# A nanobody against Dirigent protein 1, mutation by mutation

A phenylalanine sits beside an isoleucine in a loop of Dirigent protein 1 from Arabidopsis thaliana, offering a broad, nonpolar ring to an approaching binder. This protein was the target for a 119-residue nanobody, whose mutations were chosen by a script. All structures and outcomes here were predicted rather than measured, and real binding may differ.

Target sequence: YSTTTPYQGYKPEKFTHLHFYFHDVISGDKPTAVKVAEARPTTTLNVKFGVIMIADDPLTEGPDPSSKEVGRAQGMYASTAMKDIVFTMVFNYVFTAGEFNGSTIAVYGRNDIFSKVRELPIIGGTGAFRFARGYALPKTYKIVGLDAVVEYNVFIWH

Starting nanobody: EVQLVESGGGVVQPGGSLRLSCAASGFTFSEYAMSWVRQAPGKGPEWVSSIARNGTFKLYADSVKGRFTISRDNSKNTLYLQMNSLRPEDTALYYCAKEAFWFAPMNYSSQGTLVTVSS

Predicted complex (target, then binder):
């Protein structure tokens, strides 16, 4: 069972720039990210490498968490460096407002939070972002207690 | 066995300064990022600052940025926190942590070092 037709040529790609704020809340009574796995515990000092977090983090237009929500970052991140603070990020960014409501972009990348320039590849997407490629530039905007607000600039060819 | 021993806390008036130290043993200090975390009475832990293993990159919580300076001396296996322009809200038990993430490092066998800022 299959149907094959000759290739007819590509439509011109679109370029989209997205700007939003990512809110990772791990403290308090209503966390948006929770620990689901860790390496063998020794003392509290060594539990960081091998920790896996599941997250459903709001994406907002402005840095204030009460700003208009434009989507959710749903996925996981893991501490994957033994000697640095580095996260492997595996997320779907699901848009819930505006032109791209119902579309997603997929990220699988390395986030070294000590780097001045951080880059995460866009490895695909759905809806308007089918066959998308591009990159995201996260930049820590604000850290309050254990919670983080991260500014994203995302550049997508789709 | 990893050990971290904090010192340098005390009672100081608002606007004053303190320098905290953290002596590390039981691991190769120069190979790990290090952090300071504090816990005020009756509150949950709060990340304060982190420093890369070679000292070249530093991060601060917004509540302390511009007032606190994290540093390290890898030859002495020691982490430091210079705290200037101290405020009553900086009153807390301060802990150092190996590798600390955004969630609290749990060094509950350590006493930490108490900083009290009172007028």
């Amino acid at each position: 069972y299959s149907t094959t037709t000759p290739y007819q040529g590509y439509k011109p790609e679109k370029f989209t720039h997205l700007h939003f704020y990512f809110h990772d809340v791990i403290s308090g009574d209503k966390p948006t990210a929770v620990k689901v796995a860790e390496a063998r515990p020794t003392t509290t000092l060594n539990v960081k490498f091998g920790v896996i977090m599941i997250a459903d983090d709001p994406l907002t237009e402005g840095p204030d968490p009460s700003s208009k929500e434009v989507g959710r970052a749903q996925g996981m991140y893991a501490s994957t460096a033994m000697k640095d603070i580095v996260f492997t990020m595996v997320f779907n960014y699901v848009f819930t407002a505006g032109e791209f409501n119902g579309s997603t972009i997929a990220v699988y990348g390395r986030n070294d939070i000590f780097s001045k320039v951080r880059e995460l590849p866009i490895i695909g997407g759905t809806g308007a972002f089918r066959f998308a490629r591009g990159y995201a530039l996260p930049k820590t905007y604000k850290i309050v207690g254990l919670d983080a607000v991260v500014e994203y600039n995302v550049f997508i060819w789709h | 066995e990893v050990q971290l021993v904090e010192s340098g806390g005390g009672v100081v008036q608002p606007g004053g300064s303190l320098r905290l130290s953290c002596a590390a043993s039981g691991f190769t200090f120069s190979e790990y990022a290090m952090s300071w975390v504090r816990q005020a009475p009756g509150k949950g832990p709060e990340w304060v600052s982190s420093i890369a293993r070679n000292g070249t990159f530093k991060l601060y919580a917004d509540s302390v940025k511009g007032r606190f300076t994290i540093s390290r001396d890898n030859s002495k296996n020691t982490l430091y926190l210079q705290m200037n322009s101290l405020r009553p809200e900086d009153t807390a038990l301060y802990y150092c942590a190996k590798e600390a993430f955004w969630f609290a490092p749990m060094n509950y066998s350590s006493q930490g070092t108490l900083v009290t800022v009172s007028s």

Numbering runs sequentially along each chain, without an antibody scheme. CDR1, CDR2 and CDR3 are the nanobody's binding loops. The starting design could not be placed on the target with confidence.

## The binding loops and the target's F114 and D84

A33I, in CDR1, raised predicted affinity greatly. The nanobody now took a defined position, with I33 resting against target F114. Isoleucine reaches farther than alanine's methyl group and probably gave the ring a nonpolar surface to lie on. This variant became the best design so far.

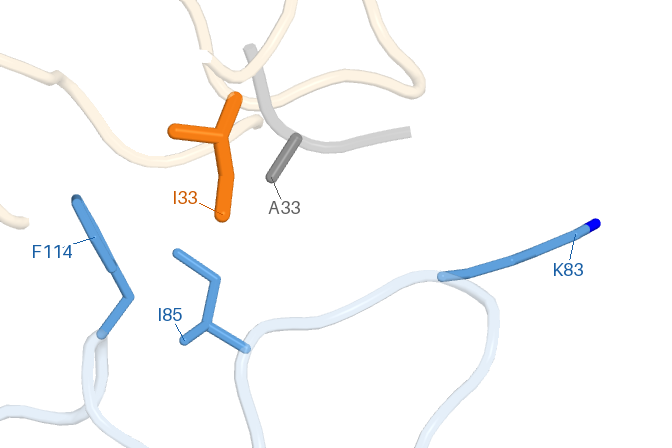
A33I with target K83, I85 and F114; in the close-ups, old side chains are gray, new ones orange and target residues blue. Dashes in these pictures mark polar contacts in a single prediction; the description keeps to bonds found in a majority of the models.

The predicted effect of E31D, K58S and W102P on binding was negative. In CDR3, W102 had lain against target I113, I143, L146 and A148, whereas proline reached only I85, and the nanobody shifted. D31 grazed target K83, and position 58 had no lasting contact before or after. Losing the large ring was a plausible cause, though not an isolated one.

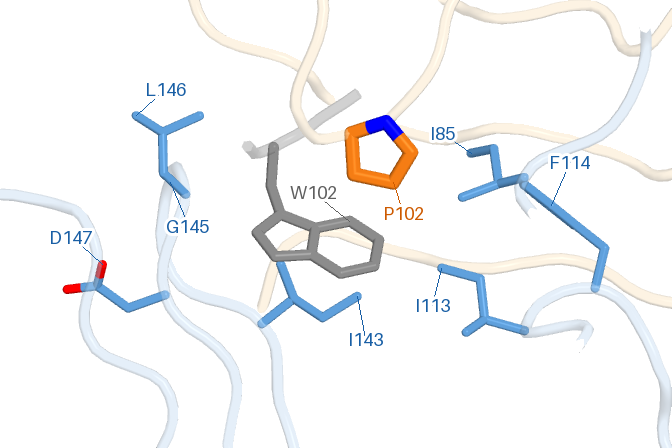
W102P with target I85, I113, I143 and L146.

For I33L, F101W and W102P together, modelled binding deteriorated sharply. The original residues had all made hydrophobic contacts: I33 with target F114, F101 with I85 and F114, and W102 with the patch around I143. With all three replaced, no reliable placement remained, and the blame could not be divided.

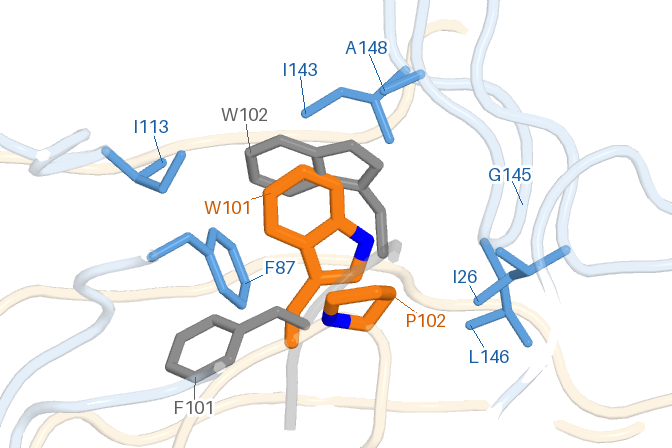
W102P and F101W with target F87, I113, I143 and L146, the earlier binder overlaid on the variant.

With R53Y alone, in CDR2, the nanobody was predicted to rank far below the best design so far. R53 had formed a salt bridge, a pairing of opposite charges, with target D84. Neutral tyrosine cannot do that, and the complex became uncertain, suggesting that this design relied on a positive charge near D84.

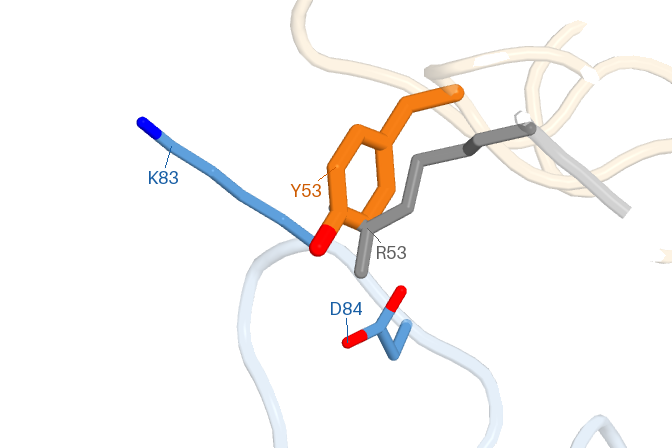
R53Y with target K83 and D84.

Pairing R53Y with F101W greatly reduced computed target engagement. The salt bridge to target D84 was given up along with the phenylalanine that had touched I85 and F114, and again no dependable pose emerged. A larger ring at 101 evidently could not make up for the arginine.

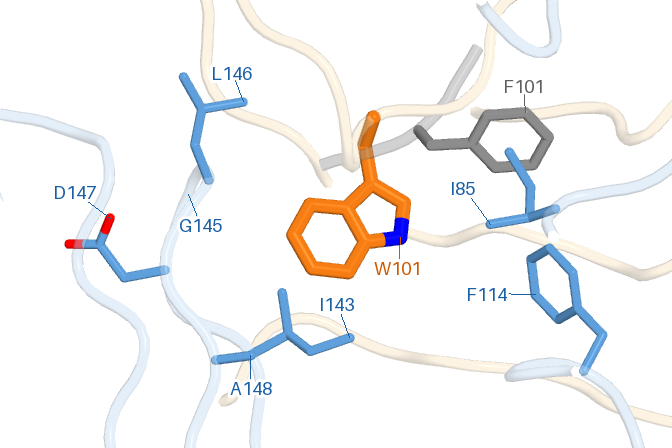
F101W with target I85, F114, I143 and L146.

I33Y with I51Y lowered expected affinity. Y33 kept target F114, added V47, D84 and I85, and hydrogen-bonded to the I85 backbone, while position 51 only brushed F114 either way. However, the nanobody moved, parting F101 from target I85 and W102 from target I113. The added bulk may have bought local contacts at the expense of CDR3.

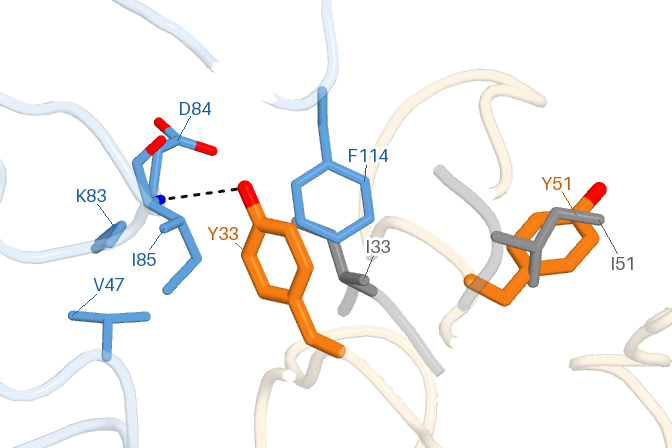
I33Y and I51Y with target V47, D84, I85 and F114.

## CDR3 and the hydrophobic surface around target I143

On its own, W102P had a strongly negative effect on predicted binding. Without the tryptophan spanning target I113, I143, L146 and A148, the nanobody had no trustworthy position. The best design so far, still carrying only A33I, apparently needed a large side chain on that patch.

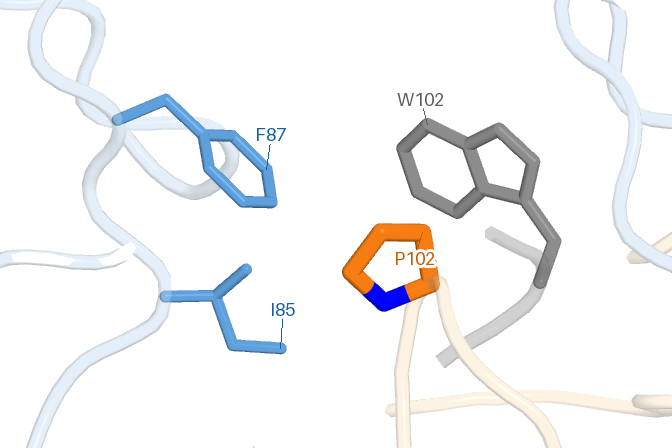
W102P with target I85 and F87, the earlier binder overlaid on the variant.

With E31D, F57G and F101W, modelled binding improved. D31 formed a salt bridge with target K83, where E31 had had no steady partner. Glycine at 57 gave up the phenylalanine's packing on target F114 and K116, and the nanobody repositioned. Position 101 left target I85 and F114 for I113 and I143, adding a hydrogen bond to the G145 backbone, while W102 moved to target I26, V51, M53, Y77 and F87.

Covering both hydrophobic patches may have helped, although no mutation could be credited alone. All three were carried forward with A33I.

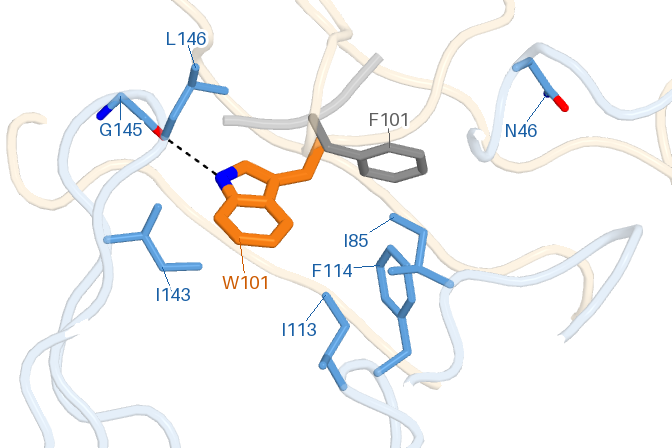
F101W with target I85, I113, F114, I143 and G145.

The variant with I33L, R53Y and W102P was expected to bind far more weakly than this new best design. I33 had touched target D84, I85 and F114, R53 had paired with D84, and W102 had covered the patch around F87. No convincing complex survived the simultaneous changes at these sites.

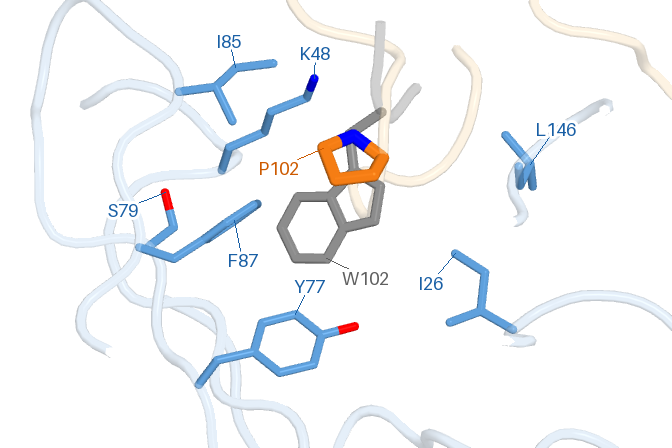
W102P with target I26, Y77, I85 and F87.

## The flanks of the binding loops and target N46

L59V, just past CDR2, reduced predicted target engagement. Leucine had spanned target I113, F114 and I143, but valine, a carbon shorter, reached only F114. W101 also lost target I143 while gaining V47 and K48, and binder K65 lost its hydrogen bond to the Y141 backbone. Leucine's reach probably helped hold the nanobody against that target strand.

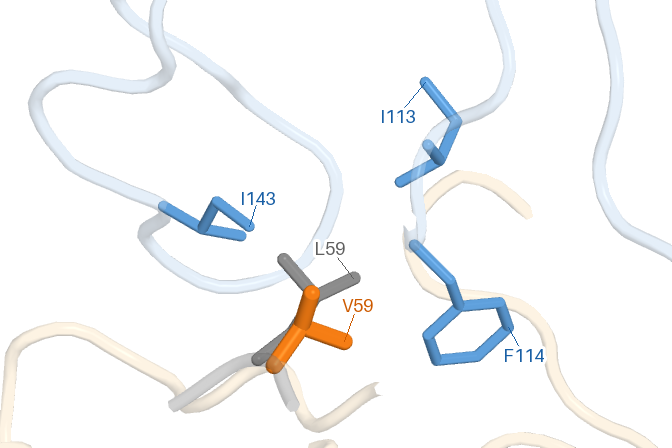
L59V with target I113, F114 and I143.

Y32L with R53Y lowered computed affinity. L32 kept target N46 and added L45. Y53 lay against target K83 and D84 but lacked the salt bridge, and binder D62 lost its backbone hydrogen bond with target I143. The extra packing seemingly did not repay those polar losses.

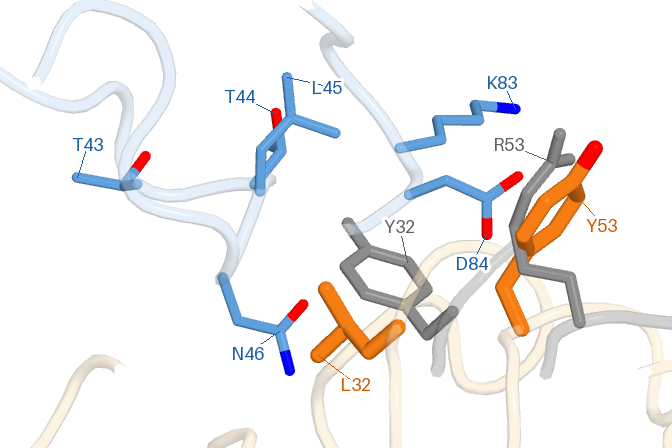
Y32L and R53Y with target L45, N46, K83 and D84.

The expected effect of S50L and K98Y was about neutral, and neither was kept. Position 50 touched target F114 as either serine or leucine. Position 98 bonded to target N46 through its own backbone, which may explain why a very different side chain was tolerated.

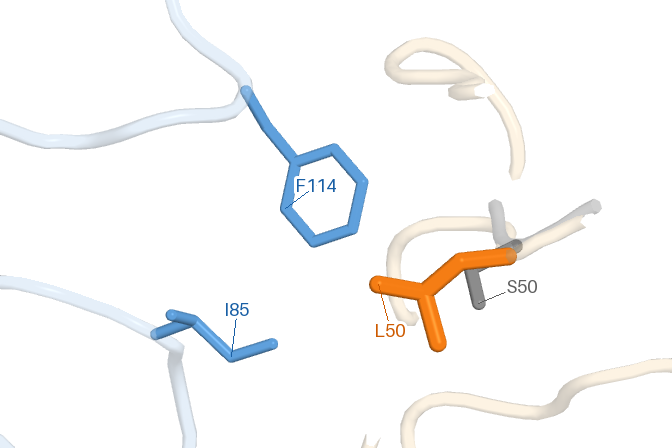
S50L with target I85 and F114.

## The middle of CDR3 and the edge of CDR2

For W102L with F103W, predicted binding held roughly steady, leaving the best design so far unchanged. Leucine kept only target F87 from the tryptophan's patch and picked up K48. Position 103 expanded from target K48 to T44 and V47 as well, with a hydrogen bond to the V47 backbone. Gains at one position may have offset losses at its neighbor.

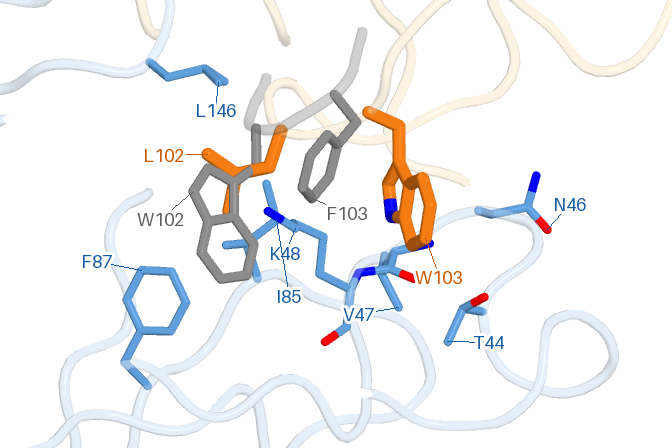
W102L and F103W with target T44, V47, K48 and F87.

With T56E, E99Q and W101V, the nanobody ranked slightly below the best design so far in predicted binding. Position 56 still only skimmed target K116, while Q99 went from a marginal contact to packing on L45 and bonding to the N46 backbone. V101 met target I85 in place of I113, I143 and G145. In the shifted pose W102 took over I143, perhaps limiting the cost.

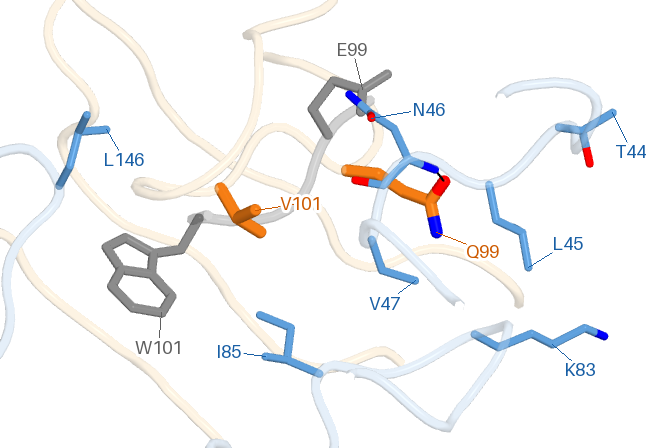
W101V and E99Q with target L45, N46 and I85.

T56K left modelled target engagement comparable and was not adopted. Threonine had scarcely reached target K116, and lysine found no consistent partner. Position 56 appeared too peripheral for its charge to matter much.

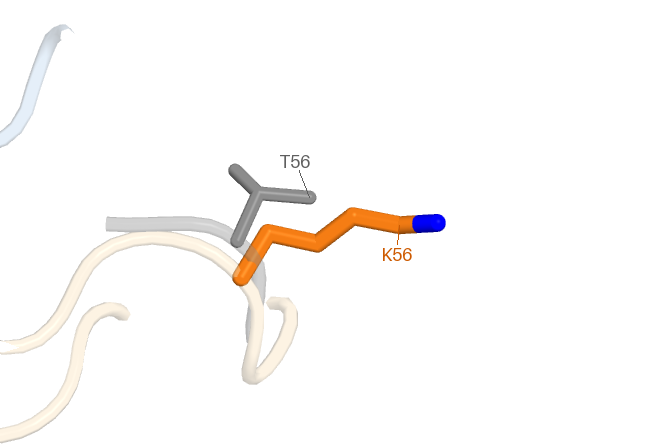
T56K, with no target residue near enough to be drawn.

## CDR2 at target K83 and D84, with CDR3 alongside

I33L, A52K and R53Y together lowered predicted affinity. K52 kept alanine's contact with target F114 and formed salt bridges with D84 and D112, but L33 and Y53 both lost D84. Binder L59 and W101 also came away from target I143. New charge pairs were apparently insufficient when packing elsewhere loosened.

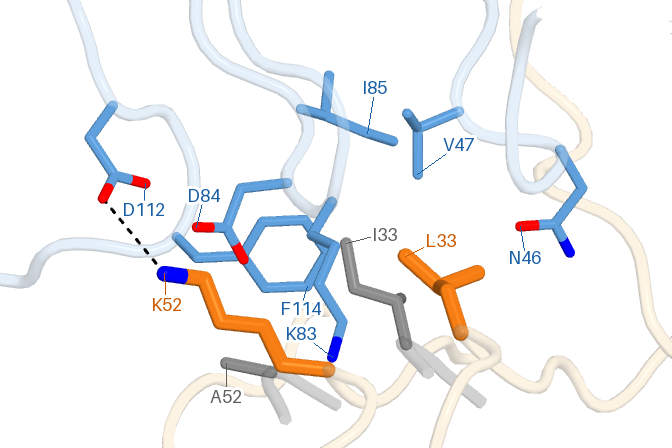
I33L and A52K with target D84, I85, D112 and F114.

The computed effect of S50M, W101T and W102F was roughly neutral, and they were set aside. M50 added target I85 to the existing F114 contact. As the nanobody shifted, T101 moved to target I85, F102 took over I113 and I143, and F103 covered F87. Neighboring aromatic residues seemed able to stand in for one another.

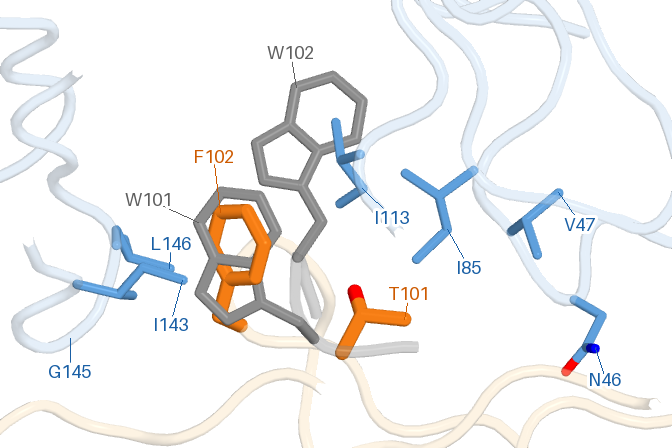
W102F and W101T with target I85, I113 and I143.

With A52R and W102P, expected binding improved, and both entered the best design so far. R52 kept target F114 and formed salt bridges with D84 and D112, while R53 retained its own with D84. P102 touched target I85 and F87, a smaller footprint than tryptophan's, and W101 gained A148.

Proline had been very costly earlier, but W101 now covered the I143 patch, which may have freed position 102. That alone had not rescued the variant with I33L, R53Y and W102P, so the arginines plausibly mattered too.

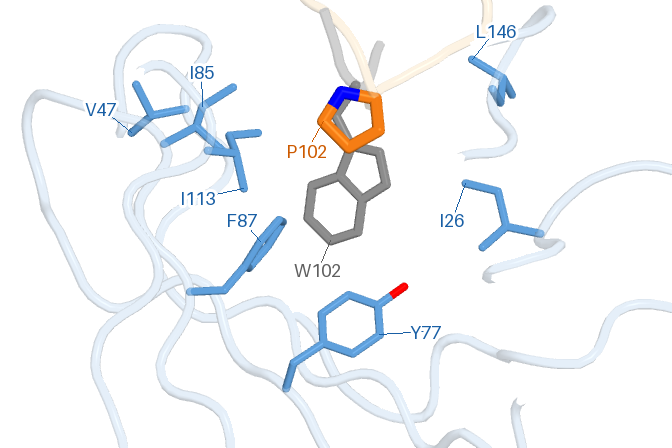
W102P with target I26, Y77, I85 and F87.

With R53Y, P105D and M106F, the nanobody was predicted to rank above the best design so far, and all three were kept. Positions 105 and 106 had lacked steady contacts; now D105 paired with target K48 and F106 lay against L146. Y53 packed on target K83 and D84, giving up arginine's salt bridge and its hydrogen bond to the K83 backbone. R52 lost target D112 but still paired with D84. That remaining bridge and the new CDR3 contacts probably made tyrosine affordable, without showing that it helped.

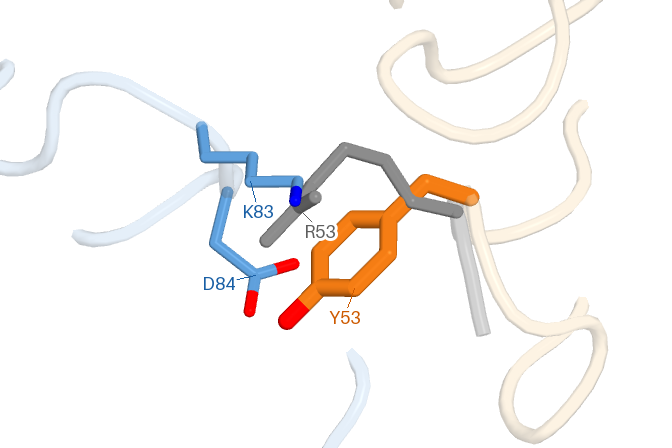
R53Y with target K83 and D84.

## The whole interface

That last variant was the best overall, with a confidently modelled interface and far better predicted binding than the start. It carried E31D, A33I, A52R, R53Y, F57G, F101W, W102P, P105D and M106F.

Final nanobody: EVQLVESGGGVVQPGGSLRLSCAASGFTFSDYIMSWVRQAPGKGPEWVSSIRYNGTGKLYADSVKGRFTISRDNSKNTLYLQMNSLRPEDTALYYCAKEAWPFADFNYSSQGTLVTVSS

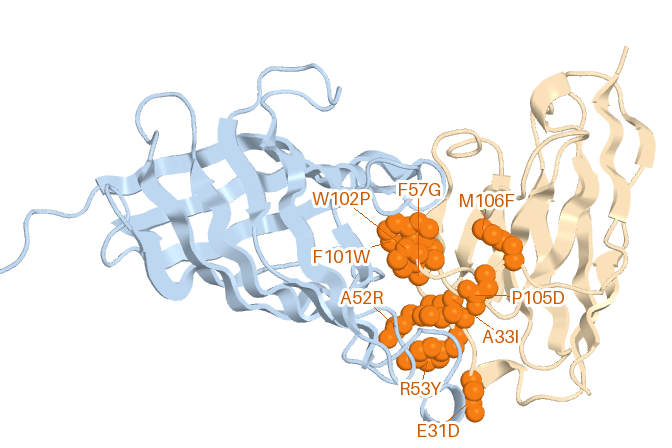
The whole final complex, with the target pale blue, the binder pale orange and side chains that differ from the start as orange spheres.

The predictions favored well-fitted hydrophobic side chains around target F114: isoleucine at binder position 33, which also met V47 and I85, and leucine at 59, long enough to reach I113 and I143. They also favored a CDR3 aromatic residue on target I143, finally W101, with F106 beside L146 and P102 and F103 over the F87 patch. Binder D62 and K65 added hydrogen bonds to the target backbone at I143 and Y141.

Around this nonpolar center, the favored charges complemented the target's: aspartate at 31 for K83, arginine at 52 for D84, and aspartate at 105 for K48. Positions 50, 56 and 98 appeared more permissive.

The predictions argued against shortening 33 or 59, against tyrosines at 33 and 51 together, and against leaving target D84 without a positive partner or I143 without an aromatic one. R53Y and W102P appeared in improved designs only once a neighboring residue supplied the contact that each had originally removed.